# Shaping a nanobody against a Colletotrichum effector

The target is an AvrLm4-7 domain-containing avirulence effector from the fungus Colletotrichum, possibly one domain of the full protein. The site consists mostly of strands and neighboring loops.

Target sequence: MKFSATAALALALSITSVLGQEVQVLKQGSPTCTGNYFKMMNLNRKWMIHAMVPDVDAIPDICGGLWDNLKKFPICTPNMDAGCENKWEGIMTWRFATLGACNEGMVHAAWWEATRNKFGPLKCTSKKRM

Starting nanobody (VHH): QLQLVESGGGLVQAGGSMRLSCAASRNVDILAKGWHRQAPGKQRELVAKISGDYIKYADSVKGRFTISRDNTKNTVYLQMNSLKVEDTAVYYCAAVGNPSGELYWGQGTQVTVSS

Backbone model:
């Protein structure tokens, strides 16, 4: 009677990174944008945009253009926690909270008018508060 | 809260080499990371930055220092070669978190280059 060796499938090599989330990094030409809802009933959105802007000295003027073009959409008037700045070594962070009716198209338009997508187009994502 | 822990500093002779490490306390989205340094009486200055495939070095360290990362360990490294006395400083790890854009600093590690 022969007994065949059971192939022990080594699962240890396949367990790596299964539960890990993909690390998001900021790439040149690929801004990040989220417009997540907050407060009960999704009444407000928090907008967080990060872009690599190597010419740090240009960031104040770019920020001015972003605010000027966002103002063209009254529903996007910031209501708290607004800022636009060089966060660290050419990472421009544009952040603001709005009413929930401020949509991605309005934010994309302000971005395009201010930057002509020189640093890449926005592709904003959002999550709703459940 | 993201916490950054530097290691690898100390005393080294001019012309020597040293490797700094910075480990992040958790596996979270980090937009960019790197190293600054601050010599006594001077402002903190960028040494090296890595973001995706983009790497930037201060002119004073180009060709001598190399930044790298190990995403499986949530760790960034600074390999410092051909060290000079003017490289003496406290070296700080820095990272920018996603989505907040918040800038985090380590507590620093002293590097002392003796002649």
């Amino acid at each position: 009677m022969k007994f065949s060796a059971t192939a022990a499938l080594a699962l240890a090599l396949s367990i790596t990174s299964v539960l890990g989330q993909e690390v998001q990094v900021l790439k040149q030409g690929s801004p990040t944008c989220t417009g997540n809802y907050f407060k009960m009933m999704n009444l407000n959105r928090k907008w967080m945009i990060h872009a690599m802007v190597p010419d740090v000295d240009a960031i104040p003027d770019i920020c001015g253009g972003l605010w000027d073009n966002l103002k063209k959409f009254p529903i996007c008037t910031p209501n708290m926690d607004a800022g636009c700045e060089n966060k660290w070594e050419g990472i421009m962070t544009w952040r603001f909270a709005t009413l929930g009716a401020c949509n991605e198209g309005m934010v994309h338009a302000a971005w395009w008018e201010a930057t002509r997508n020189k640093f890449g187009p926005l592709k904003c994502t959002s999550k709703k508060r459940m | 809260q993201l916490q950054l822990v530097e290691s690898g500093g100390g005393l080294v002779q001019a012309g020597g080499s040293m490797r700094l490490s910075c480990a992040a306390s958790r596996n979270v989205d980090i937009l960019a990371k790197g190293w600054h340094r601050q010599a006594p009486g001077k402002q903190r200055e960028l040494v090296a930055k890595i973001s995706g495939d983009y790497i930037k070095y201060a002119d004073s360290v180009k060709g001598r220092f190399t930044i790298s990362r190990d995403n499986t360990k949530n760790t960034v490294y600074l390999q410092m070669n051909s060290l000079k006395v003017e490289d003496t400083a406290v070296y700080y790890c820095a990272a920018v978190g996603n989505p907040s854009g918040e800038l985090y600093w380590g507590q620093g590690t002293q590097v002392t280059v003796s002649s």

Numbering runs sequentially along each chain, without an antibody scheme. The target's strands present Thr32, Met48, His50, Met52, Lys87, Trp88 and Ile91, while its loops supply Lys27 through Pro31, and Glu89.

All structures and outcomes here are computed predictions, not measurements. Each round ranks a variant against the template, meaning the best design so far.

## Contacts across the three CDRs

Round 1 swaps leucine 31 to threonine and tyrosine 54 to leucine. One would expect this variant to bind more weakly than the template, which stays. In CDR1, Leu31 rests against target Leu26 and His50 and shares a backbone hydrogen bond with Leu26. In CDR2, Tyr54 covers target Met52. Both replacements are smaller and may bury less surface, but the variant has no reliable modelled placement, and neither swap can be singled out.

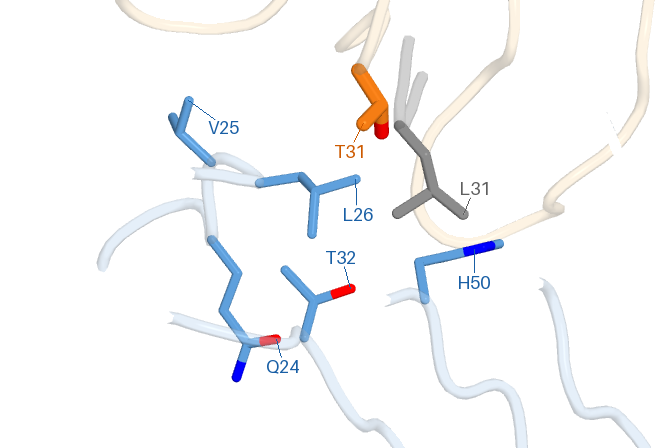
Leucine 31 to threonine near target Leu26 and His50, with the old side chain gray, the new one orange and target residues blue. Throughout, dashed lines are the polar contacts of just the one model drawn; the description keeps to bonds found in a majority of the models.

Round 2 swaps glycine 34 to leucine. Predicted affinity is far lower, and the swap is dropped. Gly34, in CDR1, only grazes target Trp88. No dependable complex emerges with leucine, perhaps because a side chain here takes up space that the target's ring needs.

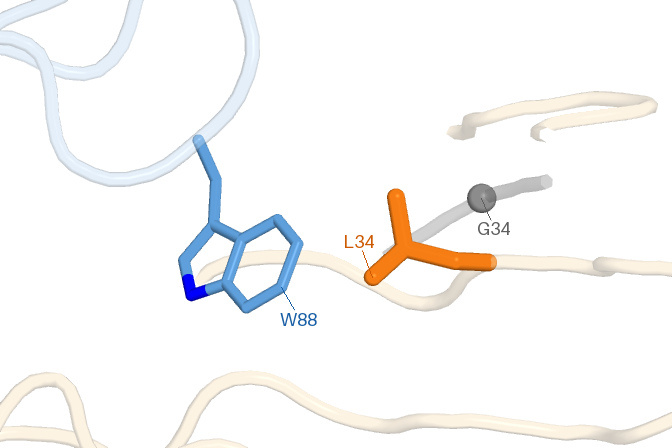
Glycine 34 to leucine beside target Trp88.

Round 3 swaps serine 100 to arginine. Taken on its own, this appears neutral for predicted binding, so serine stays. Ser100, in CDR3, brushes target Met48 and His50. With arginine the binder shifts, and the long side chain lies against target Met48 and forms a salt bridge with Asp81. It also approaches the target's positive Lys46 and Arg95, where repulsion may cancel the gain.

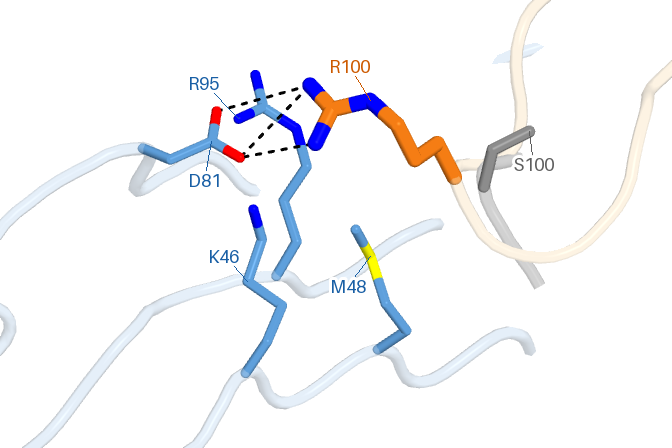
Serine 100 to arginine among target Lys46, Met48, Asp81 and Arg95.

Round 4 swaps valine 28 to tryptophan and lysine 33 to tyrosine, both in CDR1. One would expect about the same binding, and the template stands. Val28 skims target Val23, whereas tryptophan finds no steady partner. Position 33 stays at the fringe of target Trp88, and binder Ala32 loses its contact with that ring. Aromatic bulk seems to add little when it has nothing to lie against.

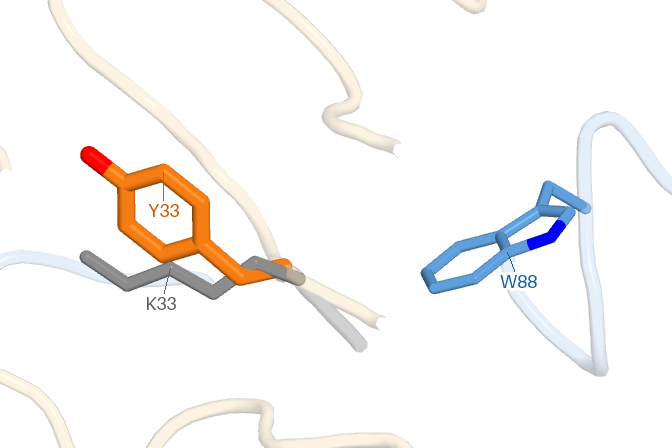
Lysine 33 to tyrosine near target Trp88.

Round 5 swaps tyrosine 54 to isoleucine and serine 100 to leucine. Predicted affinity is similar, and neither is kept. Ile54 preserves the nonpolar contact with target Met52 and adds Gln28, while Leu100, like serine, hardly reaches target Met48 and His50. Binder His36 gains a hydrogen bond to target Glu89 as binder Leu31 loses its bond to target Leu26, plausibly an even trade.

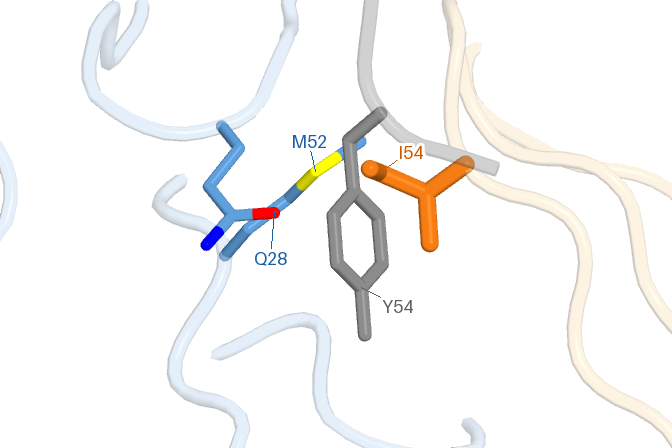
Tyrosine 54 to isoleucine with target Gln28 and Met52.

Round 6 swaps proline 99 to alanine and leucine 103 to aspartate, both in CDR3. Together they appear to disfavor predicted binding strongly, and both are discarded. In the template, the Pro99 backbone hydrogen-bonds to target His50 and Leu103 leans on target Trp88. The variant cannot be placed with confidence. Alanine may loosen the loop, and aspartate puts a charge in a hydrophobic contact, but this pair cannot separate those effects.

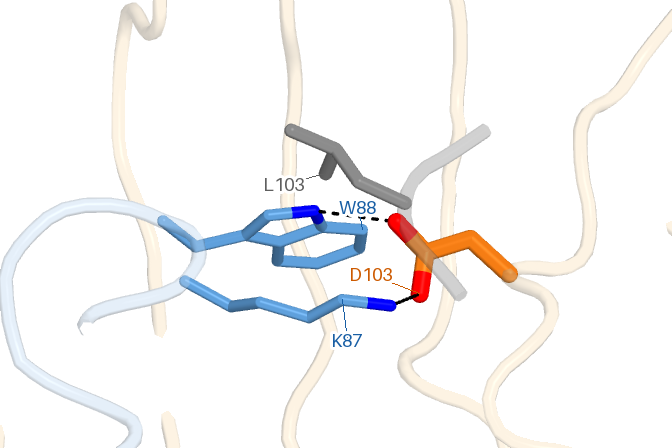
Leucine 103 to aspartate near target Lys87 and Trp88.

## The target strands bearing His50 and Trp88

Round 7 swaps alanine 32 to tyrosine and lysine 49 to tyrosine. One would expect much weaker binding, so the template holds. Ala32 in CDR1 and Lys49 in CDR2 both touch target Trp88, and the lysine also hydrogen-bonds to the backbone of target Glu89. The variant yields no trustworthy arrangement. Crowding by either new ring, or loss of that bond, could be responsible.

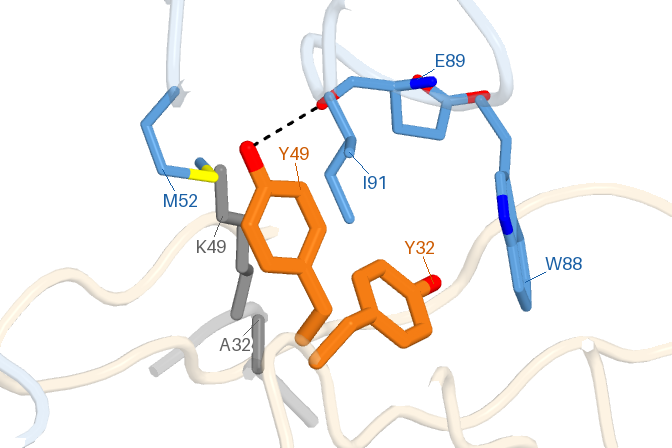
Alanine 32 to tyrosine and lysine 49 to tyrosine with target Met52, Trp88, Glu89 and Ile91.

Round 8 swaps serine 51 to tyrosine. Predicted affinity is far higher, and this variant becomes the template. Ser51, in CDR2, hydrogen-bonds to the backbone of target Leu26. Tyrosine instead nestles against target Gly29, Ser30, Ala51, Met52 and Ile91, and hydrogen-bonds to the backbones of Ser30 and His50. It probably suits this junction of loop and strands because the ring buries nonpolar surface while the hydroxyl can satisfy backbone groups. The binder also shifts: its Lys49 meets target Met52, its Asp53 meets target Lys27, and its Leu31 leaves target Leu26.

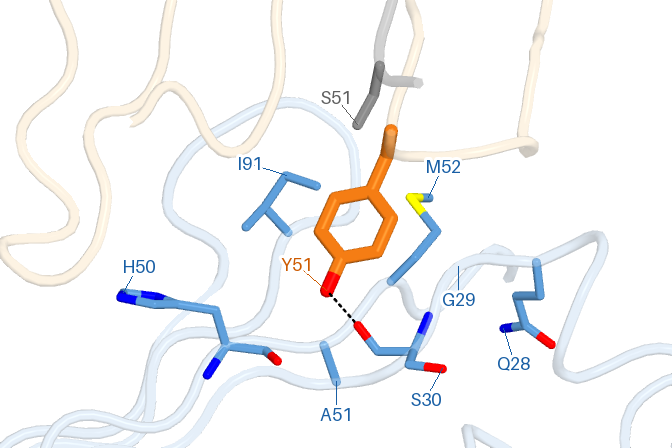
Serine 51 to tyrosine among target Gly29, Ser30, His50, Ala51, Met52 and Ile91.

Round 9 swaps leucine 103 to aspartate. Taken on its own, this appears to disfavor predicted binding strongly, and leucine stays. Leu103 still lies against target Trp88, while the variant has no convincing placement. A short carboxylate is costly to strip of water and is probably a poor partner for the ring. This swap could therefore suffice to explain round 6, although the template differs.

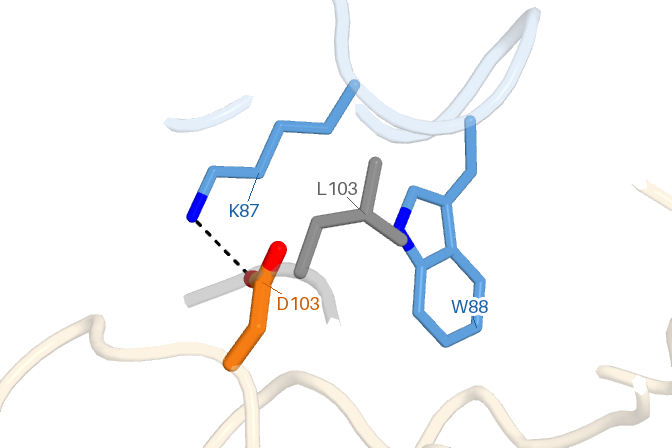
Leucine 103 to aspartate beside target Lys87 and Trp88.

Round 10 swaps leucine 103 to tyrosine. One would expect far weaker binding, and the swap is dropped. Tyrosine could in principle replace leucine's nonpolar contact with target Trp88, yet no reliable complex results. Since a charged residue and a larger aromatic both fare badly, the position seems to depend on shape as well as hydrophobicity.

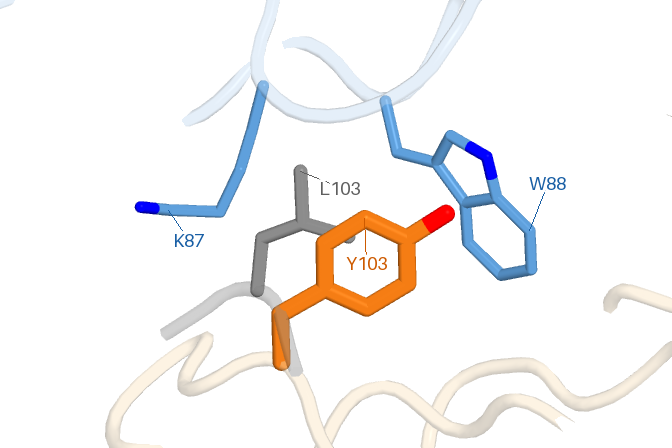
Leucine 103 to tyrosine beside target Lys87 and Trp88.

Round 11 swaps serine 100 to tryptophan. Computed affinity is similar, so the template is unchanged. Where serine only skirts target Met48 and His50, tryptophan lies against target Lys46 and Met48. With arginine and leucine also appearing in neutral variants, position 100 looks peripheral, and added contact there need not mean tighter predicted binding.

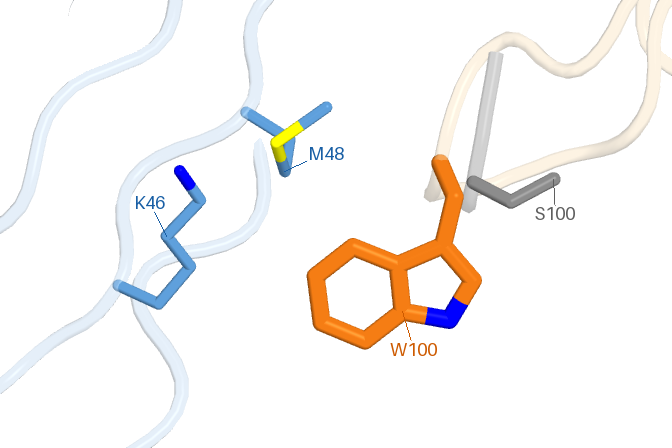
Serine 100 to tryptophan near target Lys46 and Met48, with the old binder laid onto the new pose.

Round 12 swaps tyrosine 51 to methionine and glycine 101 to asparagine. Together they appear to disfavor modelled binding heavily, and neither is kept. Methionine lacks the ring and hydroxyl that Tyr51 brings to the target's loop and strands. Gly101, in CDR3, makes only glancing contact with target His50 and Lys87, but may allow a useful backbone turn. Losing Tyr51 is a plausible cause, though the swaps are not separated and the variant's placement is uncertain.

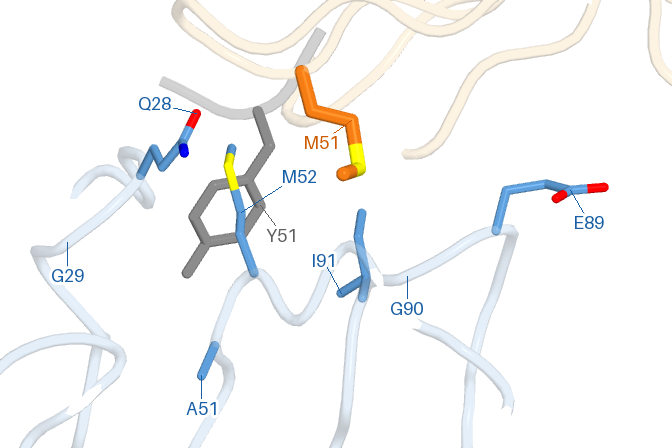
Tyrosine 51 to methionine among target Gly29, Ala51, Met52 and Ile91.

## The CDR3 loop and the rim around target Trp88

Round 13 swaps asparagine 98 to leucine and proline 99 to aspartate. One would expect tighter binding, and both enter the template. Asn98 touches and hydrogen-bonds to target Thr32. Leucine keeps the contact without that bond, and its backbone takes over from Pro99 in bonding to target His50. Asp99 lies just within reach of target Lys46 and Met48. Binder Val96 gains contact with target Lys87 and the binder's Gly101 backbone hydrogen-bonds to it, while binder Asp53 leaves target Lys27. CDR3 may seat better, and a negative charge may suit this positive neighborhood, but the credit belongs to the pair.

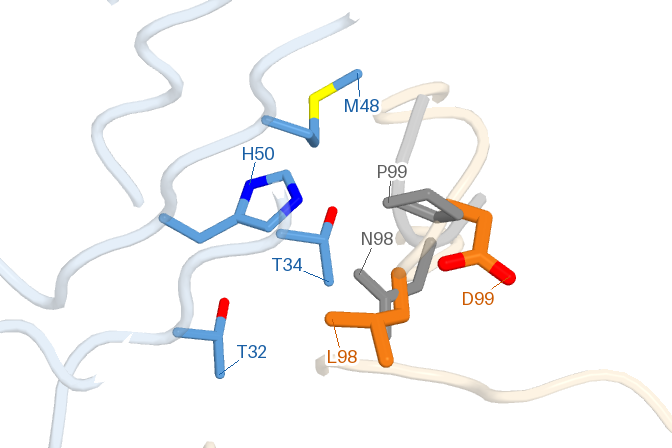
Asparagine 98 to leucine and proline 99 to aspartate with target Thr32, Thr34, Met48 and His50.

Round 14 swaps lysine 49 to methionine and glycine 101 to valine. Predicted affinity is lower, and the template stands. Lys49 touches target Met52, Trp88 and Glu89 and bonds to the Glu89 backbone. Methionine touches target Trp88 and Ile91, but its side chain cannot donate that bond. Val101 keeps the backbone bond to target Lys87 and adds contact with Arg95. Elsewhere, binder Lys56 gains a salt bridge to target Glu89, binder His36 loses its packing there, and binder Asp99 gains a hydrogen bond to target Thr34. The losses around target Glu89 may outweigh the gains, though valine could also strain the loop.

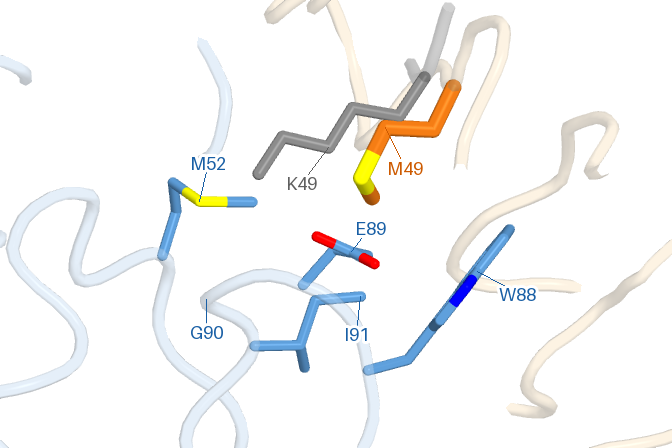
Lysine 49 to methionine among target Met52, Trp88, Glu89 and Ile91.

Round 15 swaps glycine 97 to threonine. Taken on its own, this appears to disfavor predicted binding, so glycine stays. Either residue scarcely meets target His50. Binder Val96 loses contact with target Lys87, while binder Asp53 regains target Lys27. A branched side chain may hinder a CDR3 conformation that glycine permits.

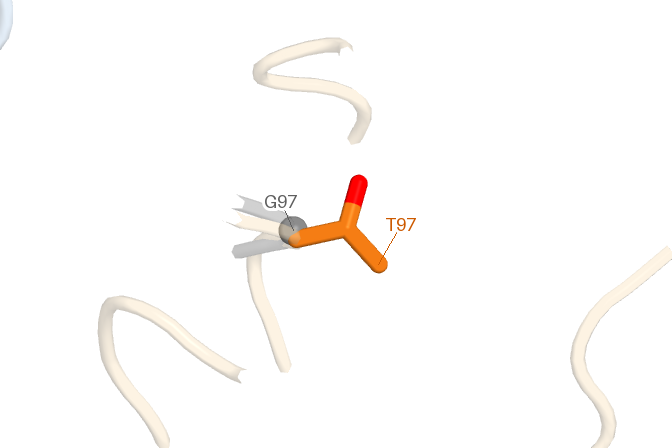
Glycine 97 to threonine, with no target residue close enough to draw.

Round 16 swaps lysine 33 to threonine. One would expect tighter binding, and the swap joins the template. Both side chains sit at the very edge of target Trp88, so the contacts do not explain the gain.

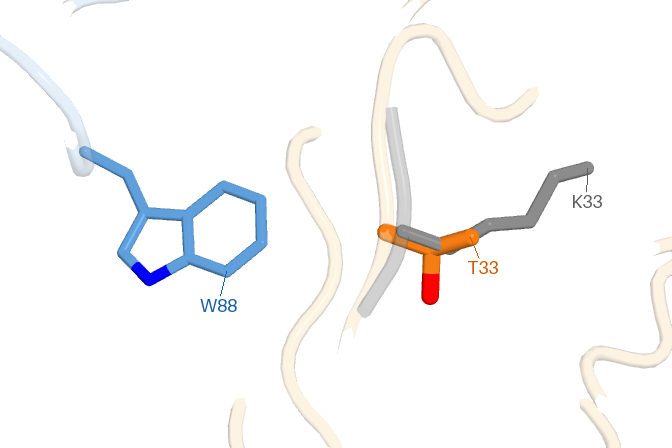
Lysine 33 to threonine near target Trp88.

Round 17 swaps glycine 34 to valine and leucine 98 to phenylalanine. Predicted affinity is far lower, and both are dropped. Val34 presses on target Trp88, which glycine only grazes. Phe98 keeps leucine's contacts with target Thr32 and His50 and adds target Thr34. Binder Val96 gains target Ile91 and binder Trp105 gains target Trp88, but binder Ala32 loses both partners and binder Leu46 loses target Glu89. Crowding at binder position 34 would agree with round 2, although phenylalanine may contribute.

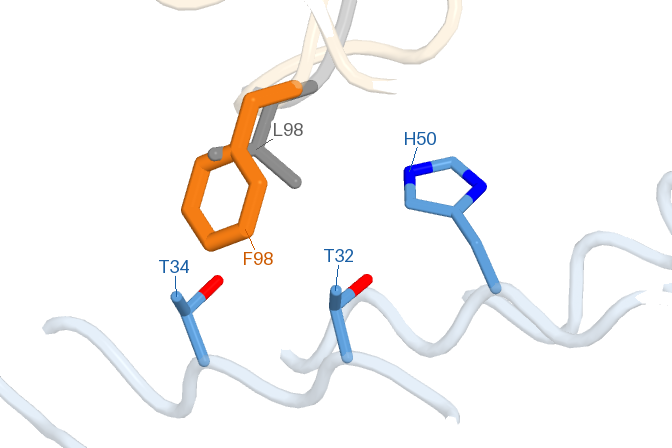
Leucine 98 to phenylalanine with target Thr32, Thr34 and His50.

## The whole interface

The best design is the template from round 16, predicted to bind far more tightly than the start, with a confidently modelled interface. It carries lysine 33 to threonine, serine 51 to tyrosine, asparagine 98 to leucine and proline 99 to aspartate.

Final nanobody: QLQLVESGGGLVQAGGSMRLSCAASRNVDILATGWHRQAPGKQRELVAKIYGDYIKYADSVKGRFTISRDNTKNTVYLQMNSLKVEDTAVYYCAAVGLDSGELYWGQGTQVTVSS

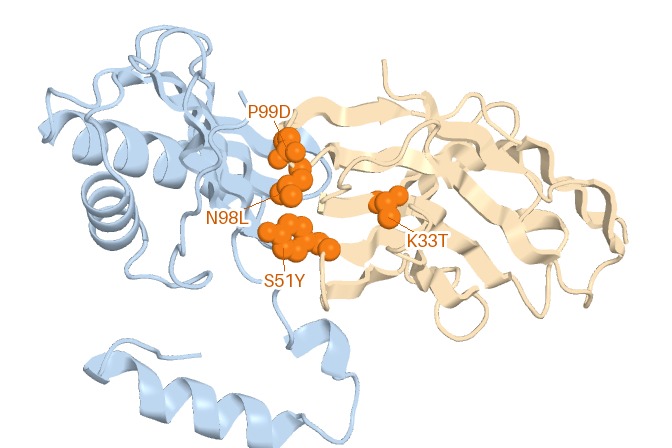
The final complex, with the target pale blue, the binder pale orange and side chains that differ from the start as orange spheres.

The predictions favor a close, largely nonpolar fit around target Trp88, built from binder Ala32, His36, Lys49, Ala94, Val96 and Leu103. They prefer leucine at binder position 103 and glycine at 34, and probably a lysine at 49 that can bond to the target's Glu89 backbone. The largest gain comes from binder Tyr51, which combines aromatic packing with hydrogen bonds to the target's backbone.

In CDR3, they favor Leu98 together with Asp99, a flexible Gly97, and backbone hydrogen bonds to target His50 and Lys87, the latter also forming a salt bridge with binder Glu102. Threonine is preferred at binder position 33 for unclear reasons, while position 100 tolerates varied side chains without benefit. The predictions argue against aspartate or tyrosine at binder position 103, against added bulk close around target Trp88, and against assuming that every new contact improves a design.